# Variants of a minibinder against bacterial NADH-quinone oxidoreductase

Target, bacterial NADH-quinone oxidoreductase: MLKDRIDKALAPLSLEKVAPGDYSKTGYHLEVDADPVKMPQVAQALLGEGCFLESLTALDFPEHFTVVYHFANFRELCRTAVHARVPKGQEAPTISHIYPGANWYEREVYDLFGLKFAGHPNLKRILLPETADFHPLLKDFGATQSDA

Starting binder: GEEERLRRNKERLKRNILEFMEELKEALKEMEDIDLRAKYTQVYNAMKIFYRMVDSIEDPEELKRYINVERHLRGEFKRAVERERRIDALERQ

Predicted structure:
């Protein structure tokens, strides 16, 4: 089963969490927590099992971002959610050299949240003007807009 | 002229934002994925702020970027909802 192959492929990485998901509640068969520095190795392992990157986004918390990666496979049902916690002020490593589709997703996250991706070949805003001084998906967006 | 086009584009953006906010509000009632719920709550908040900003935008190029943001986020949202519906259908087989 794909789930077992992914478990085996991830085992050498000593990740914080690799556990079966409650699919009926979360929509994911496999839940992974990884130190951001290991994300290129995680992505490589999933690519090796024939997984594609379904989506990449972020969630904003007071002291960190959680980068959320969703992987799936065209032949076998095993949706995999990978969470990486990136402390505020730090960068996440790019995975765009492993999954070309991540290039655009990472630029979107940078544009909307301000999280930088180390090693990204062209990390520039794609939606808002380059001169914009805000990131609209931060939880504090709007807190200072009316004060001006 | 340019002033009339700017005015029409502002009105269309405001209408689109309200429509999107309503779609988000309805989807959030049913959304079980905790990550997606968190994301789309943040998107709803951002759209509320954008709605209030639209009338003060005087630069057509700036307005165009806000139009692009709304369109992009709404498209991503629709794809996310469609993906969840497909997964639900497969699960019920």
């Amino acid at each position: 089963m794909l789930k077992d192959r992914i478990d085996k492929a991830l085992a050498p990485l000593s990740l914080e969490k690799v556990a079966p998901g409650d699919y009926s509640k979360t929509g994911y068969h496999l839940e992974v927590d990884a130190d951001p520095v290991k994300m290129p190795q995680v992505a490589q392992a999933l690519l090796g099992e024939g997984c594609f990157l379904e989506s990449l986004t972020a969630l904003d918390f007071p002291e960190h971002f959680t980068v959320v990666y969703h992987f799936a496979n065209f032949r076998e049902l095993c949706r995999t959610a990978v969470h990486a916690r990136v402390p505020k002020g730090q960068e996440a490593p790019t995975i765009s050299h492993i999954y070309p589709g991540a290039n655009w997703y990472e630029r979107e996250v940078y544009d909307l949240f301000g999280l930088k991706f180390a090693g990204h070949p062209n990390l520039k805003r794609i939606l808002l003007p380059e001169t914009a001084d805000f990131h609209p998906l931060l939880k504090d967006f709007g807190a200072t807009q009316s004060d001006a | 002229g340019e002033e009339e086009r700017l005015r029409r584009n502002k009105e269309r953006l405001k209408r689109n934002i309200l429509e999107f906010m309503e779609e988000l509000k309805e989807a959030l009632k049913e959304m079980e994925d905790i990550d997606l719920r968190a994301k789309y709550t943040q998107v709803y908040n951002a759209m509320k702020i954008f709605y209030r900003m639209v009338d003060s935008i005087e630069d057509p190029e700036e307005l165009k970027r806000y139009i692009n943001v709304e369109r992009h986020l709404r498209g991503e949202f629709k794809r996310a909802v469609e993906r969840e519906r497909r997964i639900d259908a497969l699960e019920r087989q």

All structures and outcomes here are a model's predictions, plausible but never measured.

1. D33H gave a large predicted gain over the starting binder and became the parent sequence. In this binder loop, aspartate had hydrogen-bonded to target Y28 and rested against it. Histidine still touched Y28, but also lay against target G27 and hydrogen-bonded to the T26 backbone. Farther off, binder D88 and E91 gained hydrogen bonds to target Y23 and H29, while binder R65 lost one to the target L127 backbone. The benefit could have come from the new contacts or from removing the negative charge.

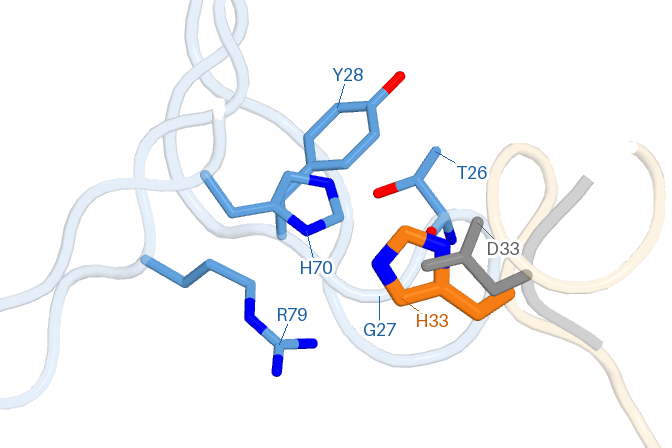
D33H, with the old side chain in gray, the new one in orange, and target T26, G27, Y28, H70 and R79 in blue. These views use one predicted model apiece and draw its polar contacts as dashes; the text counts only contacts that most of the models share.

2. D88P left predicted binding about the same, and the parent sequence was kept. Proline gave up the hydrogen bond from binder helix 3 to target Y23, while contacts appeared elsewhere, including binder N45 with the target F141 backbone. Either the lost bond mattered little or the new contacts offset it.

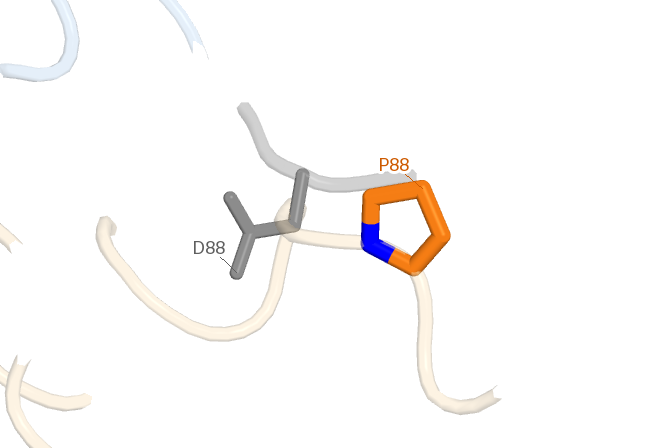
D88P, with the old binder laid onto the new pose.

3. D35G made the modelled interaction much weaker. The aspartate, in binder helix 2, had fitted against target V68 and H83 and hydrogen-bonded to H83; glycine only grazed target H70. Binder K39 and D88 also lost their hydrogen bonds to the target. Removing the side chain probably removed an anchor for this helix.

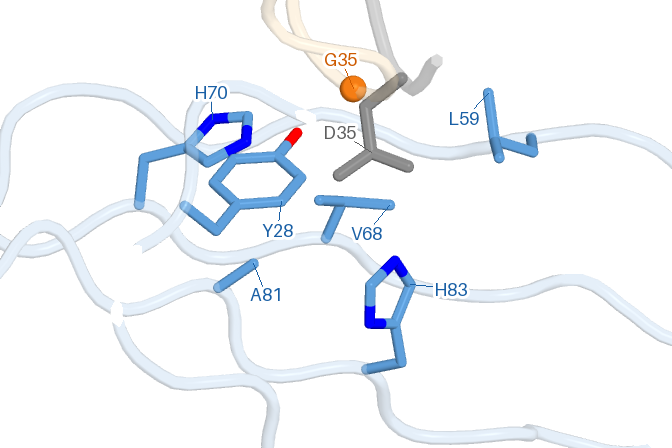
D35G beside target V68, H70 and H83.

4. With D35N, predicted binding hardly moved, so aspartate stayed. Asparagine preserved the contact with target V68 and the hydrogen bond to H83, and added a bond to target Y28. Since the amide is neutral but similar in size, shape and hydrogen bonding seemed to matter more here than charge.

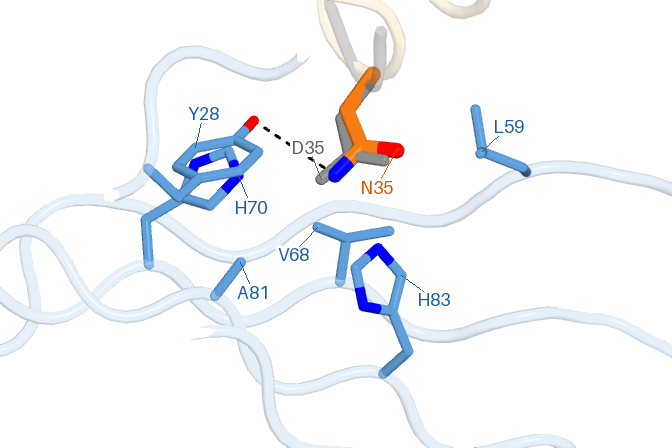
D35N among target Y28, V68 and H83.

5. D35Y was a poorer predicted binder than the parent sequence. Tyrosine hydrogen-bonded to target H83 and E31 and leaned on T26, but no longer met V68. The long aromatic side chain apparently could not sit where aspartate and asparagine had, and its new contacts did not make up the difference.

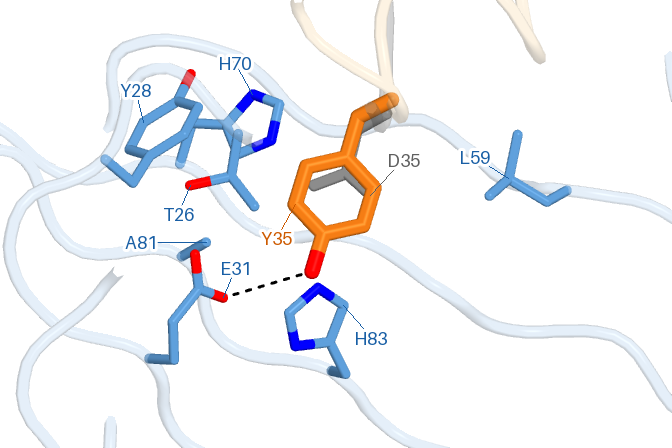
D35Y with target T26, E31 and H83.

6. E91F was predicted to weaken binding. Near the end of binder helix 3, glutamate had lain against target Y23 and L77 and hydrogen-bonded to H29. Phenylalanine made no lasting contact. Although aromatic and aliphatic neighbours were available, the site seemed better served by a flexible chain with a polar tip.

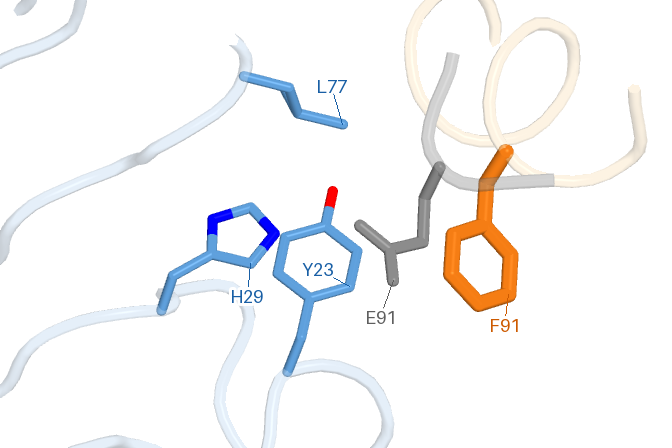
E91F near target Y23, H29 and L77.

7. E84I brought a predicted loss. This glutamate in binder helix 3 had formed a salt bridge with target R79, whereas isoleucine merely brushed target R79 and Y23. Losing the charge pair, with little packing in return, was the likely cause.

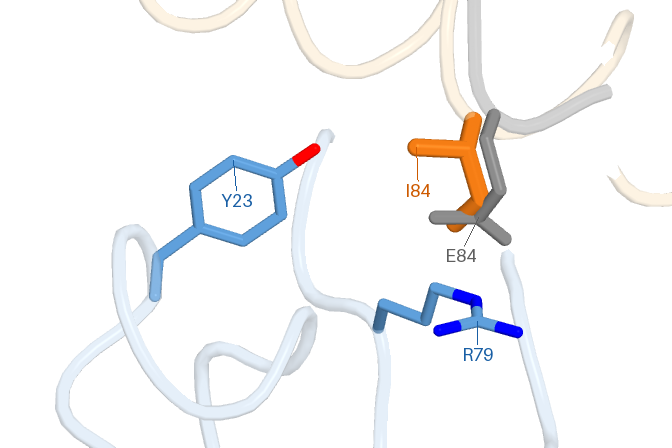
E84I alongside target Y23 and R79.

8. Q42I made the design far less likely to bind, by the model. From binder helix 2, glutamine had hydrogen-bonded to the backbone of target D60. Isoleucine, whose side chain cannot make that bond, settled against target L137 instead. Hydrophobic contact appeared to be a poor substitute for a polar link to the target's strand.

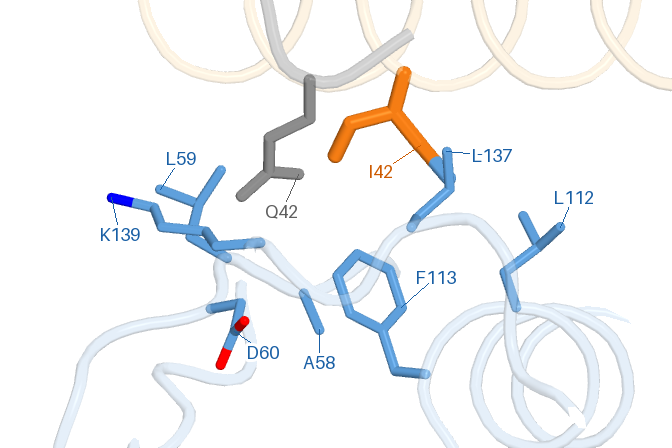
Q42I with target A58, L59, D60 and L137.

9. D35S produced a large predicted loss. Serine only skimmed target Y28, V68, H70 and H83, without aspartate's hydrogen bond to H83, and binder K39 lost its bond to target T57. Polarity alone seemed insufficient: serine was probably too short to reach the partners that aspartate and asparagine shared.

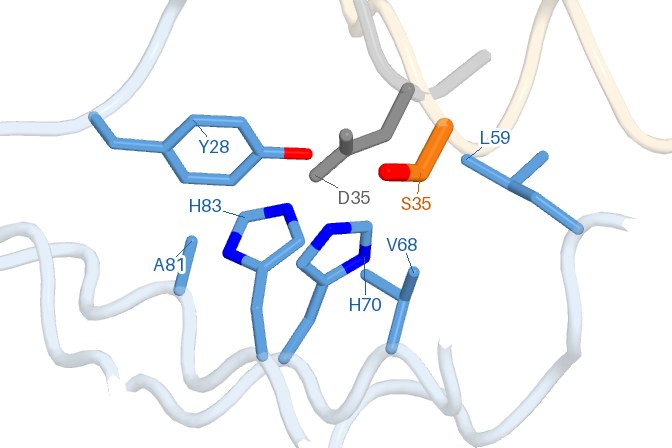
D35S amid target Y28, V68, H70 and H83.

10. R83V was a much poorer predicted binder. Arginine in binder helix 3 had both touched target E54 and formed a salt bridge with it. Valine retained only the packing. It also removed a positive charge from beside target R79, but any relief was apparently outweighed by the missing salt bridge.

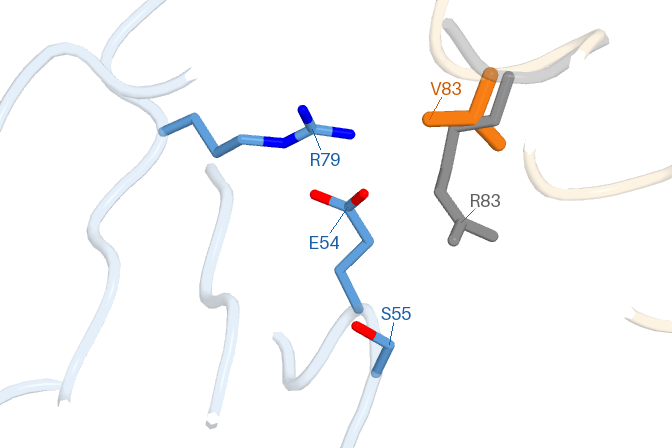
R83V next to target E54, S55 and R79.

11. R65S was predicted to strengthen binding and joined D33H in the parent sequence. Arginine in binder helix 3 had rested on target P129; the smaller serine met both L128 and P129, perhaps letting the helix sit more snugly on that target loop. Binder D35 and M53 also gained contacts with target H70 and Q145, respectively. The bond from binder K39 to target T57 disappeared here too, suggesting that its loss alone had not explained the earlier setbacks.

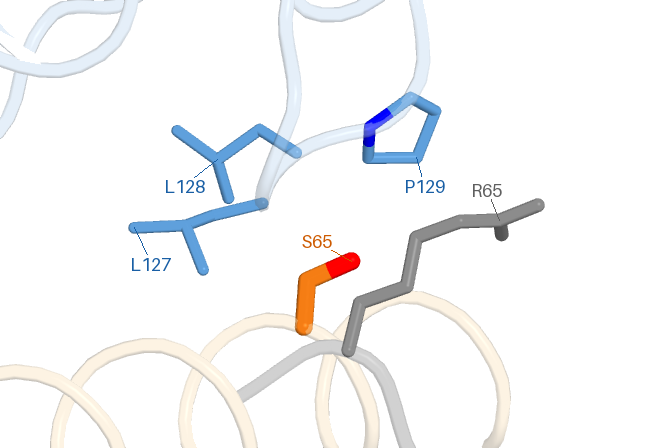
R65S beside target L127, L128 and P129.

12. With H33D, which restored the starting loop residue, the modelled interaction became far weaker. In this parent sequence, histidine had lain against target Y23 and G27. Aspartate returned to target Y28 and even formed a salt bridge with R79, while binder M53 lost touch with target F141. The local contacts did not explain so large a loss, though stripping water from a carboxylate here may have been costly.

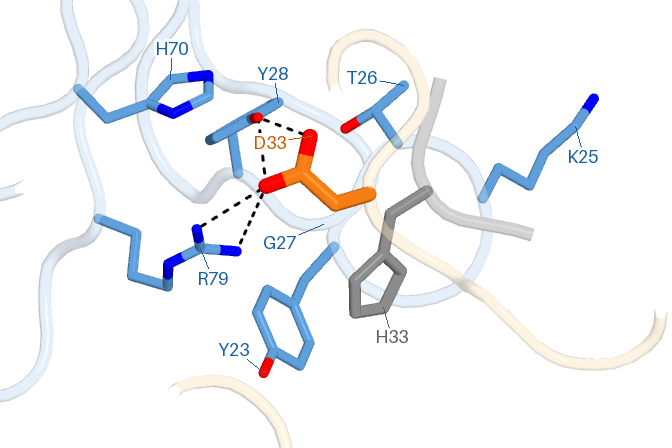
H33D with target Y23, G27, Y28 and R79.

13. N68F made no appreciable difference to predicted binding and was not carried forward. Asparagine in binder helix 3 had scarcely reached target L127, and phenylalanine packed against it. The ring was a chemically reasonable partner for leucine, but extra coverage of a residue already touched by binder V69 and H72 seemed to add little.

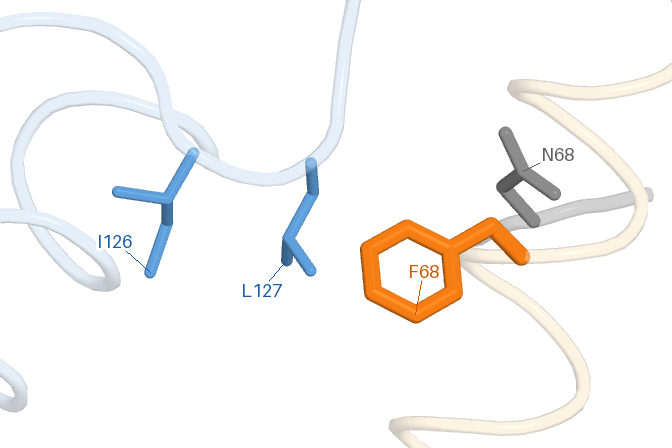
N68F near target I126 and L127.

14. H72K weakened the modelled interaction. Histidine in binder helix 3 had contacted target E108 and L127 and hydrogen-bonded to E108. Lysine kept only the L127 contact and, despite its positive charge, formed no salt bridge. The compact ring probably positioned a hydrogen-bonding group better than the flexible chain did.

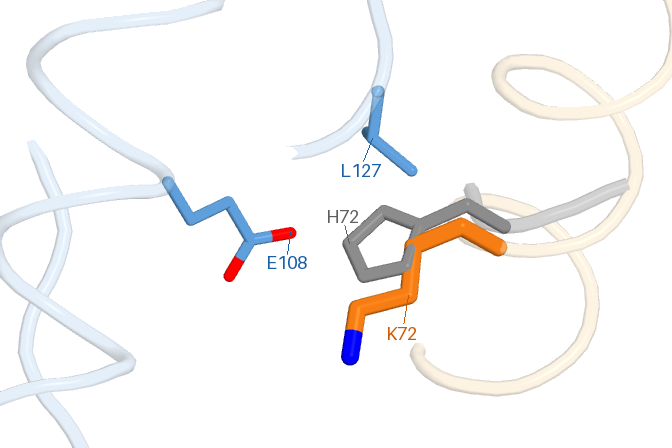
H72K with target E108 and L127.

15. E76Y left the design less likely to bind, by the model. Glutamate in binder helix 3 had sat near the like charge of target E108. Tyrosine removed that pairing but made only glancing contact with target Y105, while binder D35 and E91 lost their packing with target H70 and L77. The bulky ring may have shifted the fit, though the local contacts offered no clear explanation.

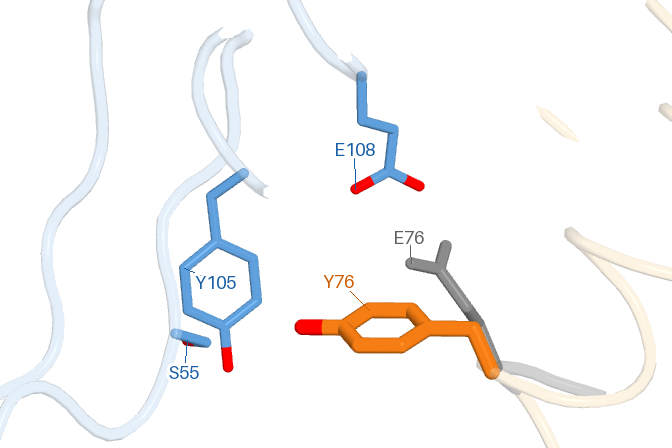
E76Y among target S55, Y105 and E108.

16. L36Q led to a predicted loss. Neither side chain at this position in binder helix 2 touched the target consistently, but neighbouring D35 lost its contact with target H70. The effect was presumably indirect, with leucine helping to hold this part of the binder in shape.

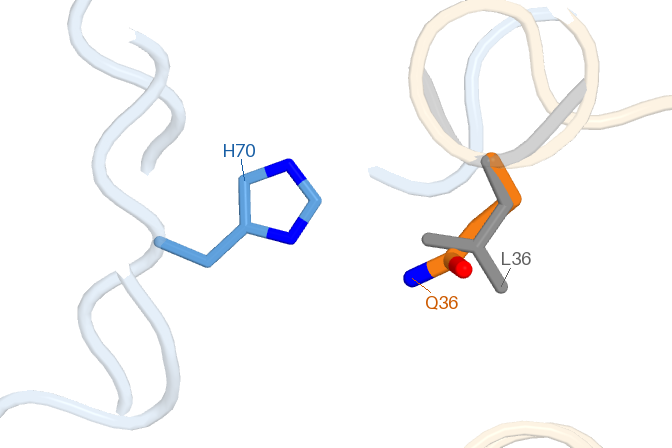
L36Q near target H70.

17. E62M was a better predicted binder and entered the parent sequence. Glutamate, early in binder helix 3, had no stable partner on the target, whereas methionine reached target F134. A flexible, nonpolar side chain suits an aromatic ring, and this added packing plausibly accounted for the gain.

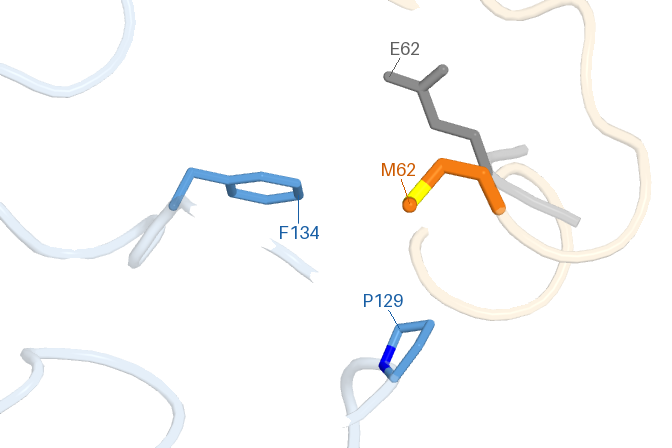
E62M beside target P129 and F134.

18. H33S was roughly neutral for predicted binding, so histidine remained. In the binder loop, histidine had rested on target G27 and hydrogen-bonded to its backbone and to target R79; serine only brushed target T26 and G27. That so little contact sufficed suggested that the large effects at position 33 owed more to the absence or presence of aspartate than to histidine's own bonds.

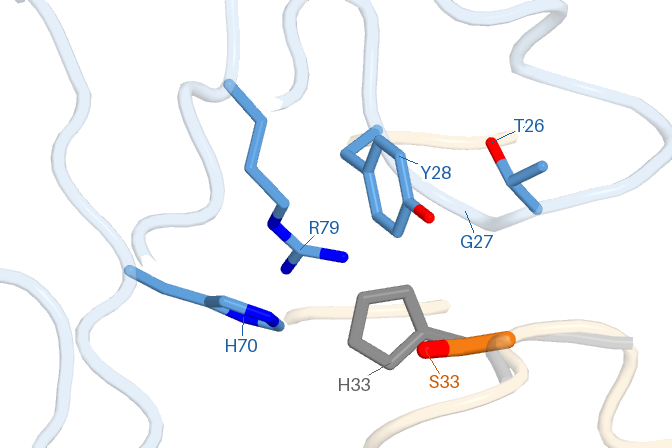
H33S with target T26, G27 and R79.

The best design carried D33H+R65S+E62M. It was a far better predicted binder than the start, and its interface was modelled with confidence.

Final binder: GEEERLRRNKERLKRNILEFMEELKEALKEMEHIDLRAKYTQVYNAMKIFYRMVDSIEDPEMLKSYINVERHLRGEFKRAVERERRIDALERQ

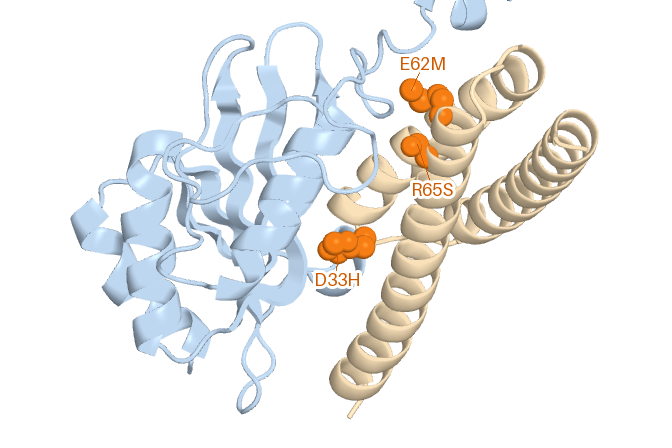
The whole final complex, with the target in pale blue, the binder in pale orange, and the side chains of D33H+R65S+E62M as orange spheres.

Overall, the predictions favored polar side chains of the right reach at the binder's main contact points. In helix 2, that meant aspartate or asparagine at 35, facing target V68 and H83, and glutamine at 42 for the target D60 backbone. In helix 3, it meant histidine at 72 for target E108, arginine at 83 beside target E54, glutamate at 84 for target R79, and glutamate at 91 for target H29. Along the target loop from L128 to F134, the model preferred a small serine at binder position 65 and a nonpolar methionine at 62.

The predictions argued against aspartate at binder position 33, where histidine or serine served, against very small or bulky residues at 35, and against hydrophobic replacements at 42, 83, 84 and 91. They also disfavored lysine at 72, tyrosine at 76 and glutamine at 36, even though binder E76 and L36 had made no obviously helpful contact with the target.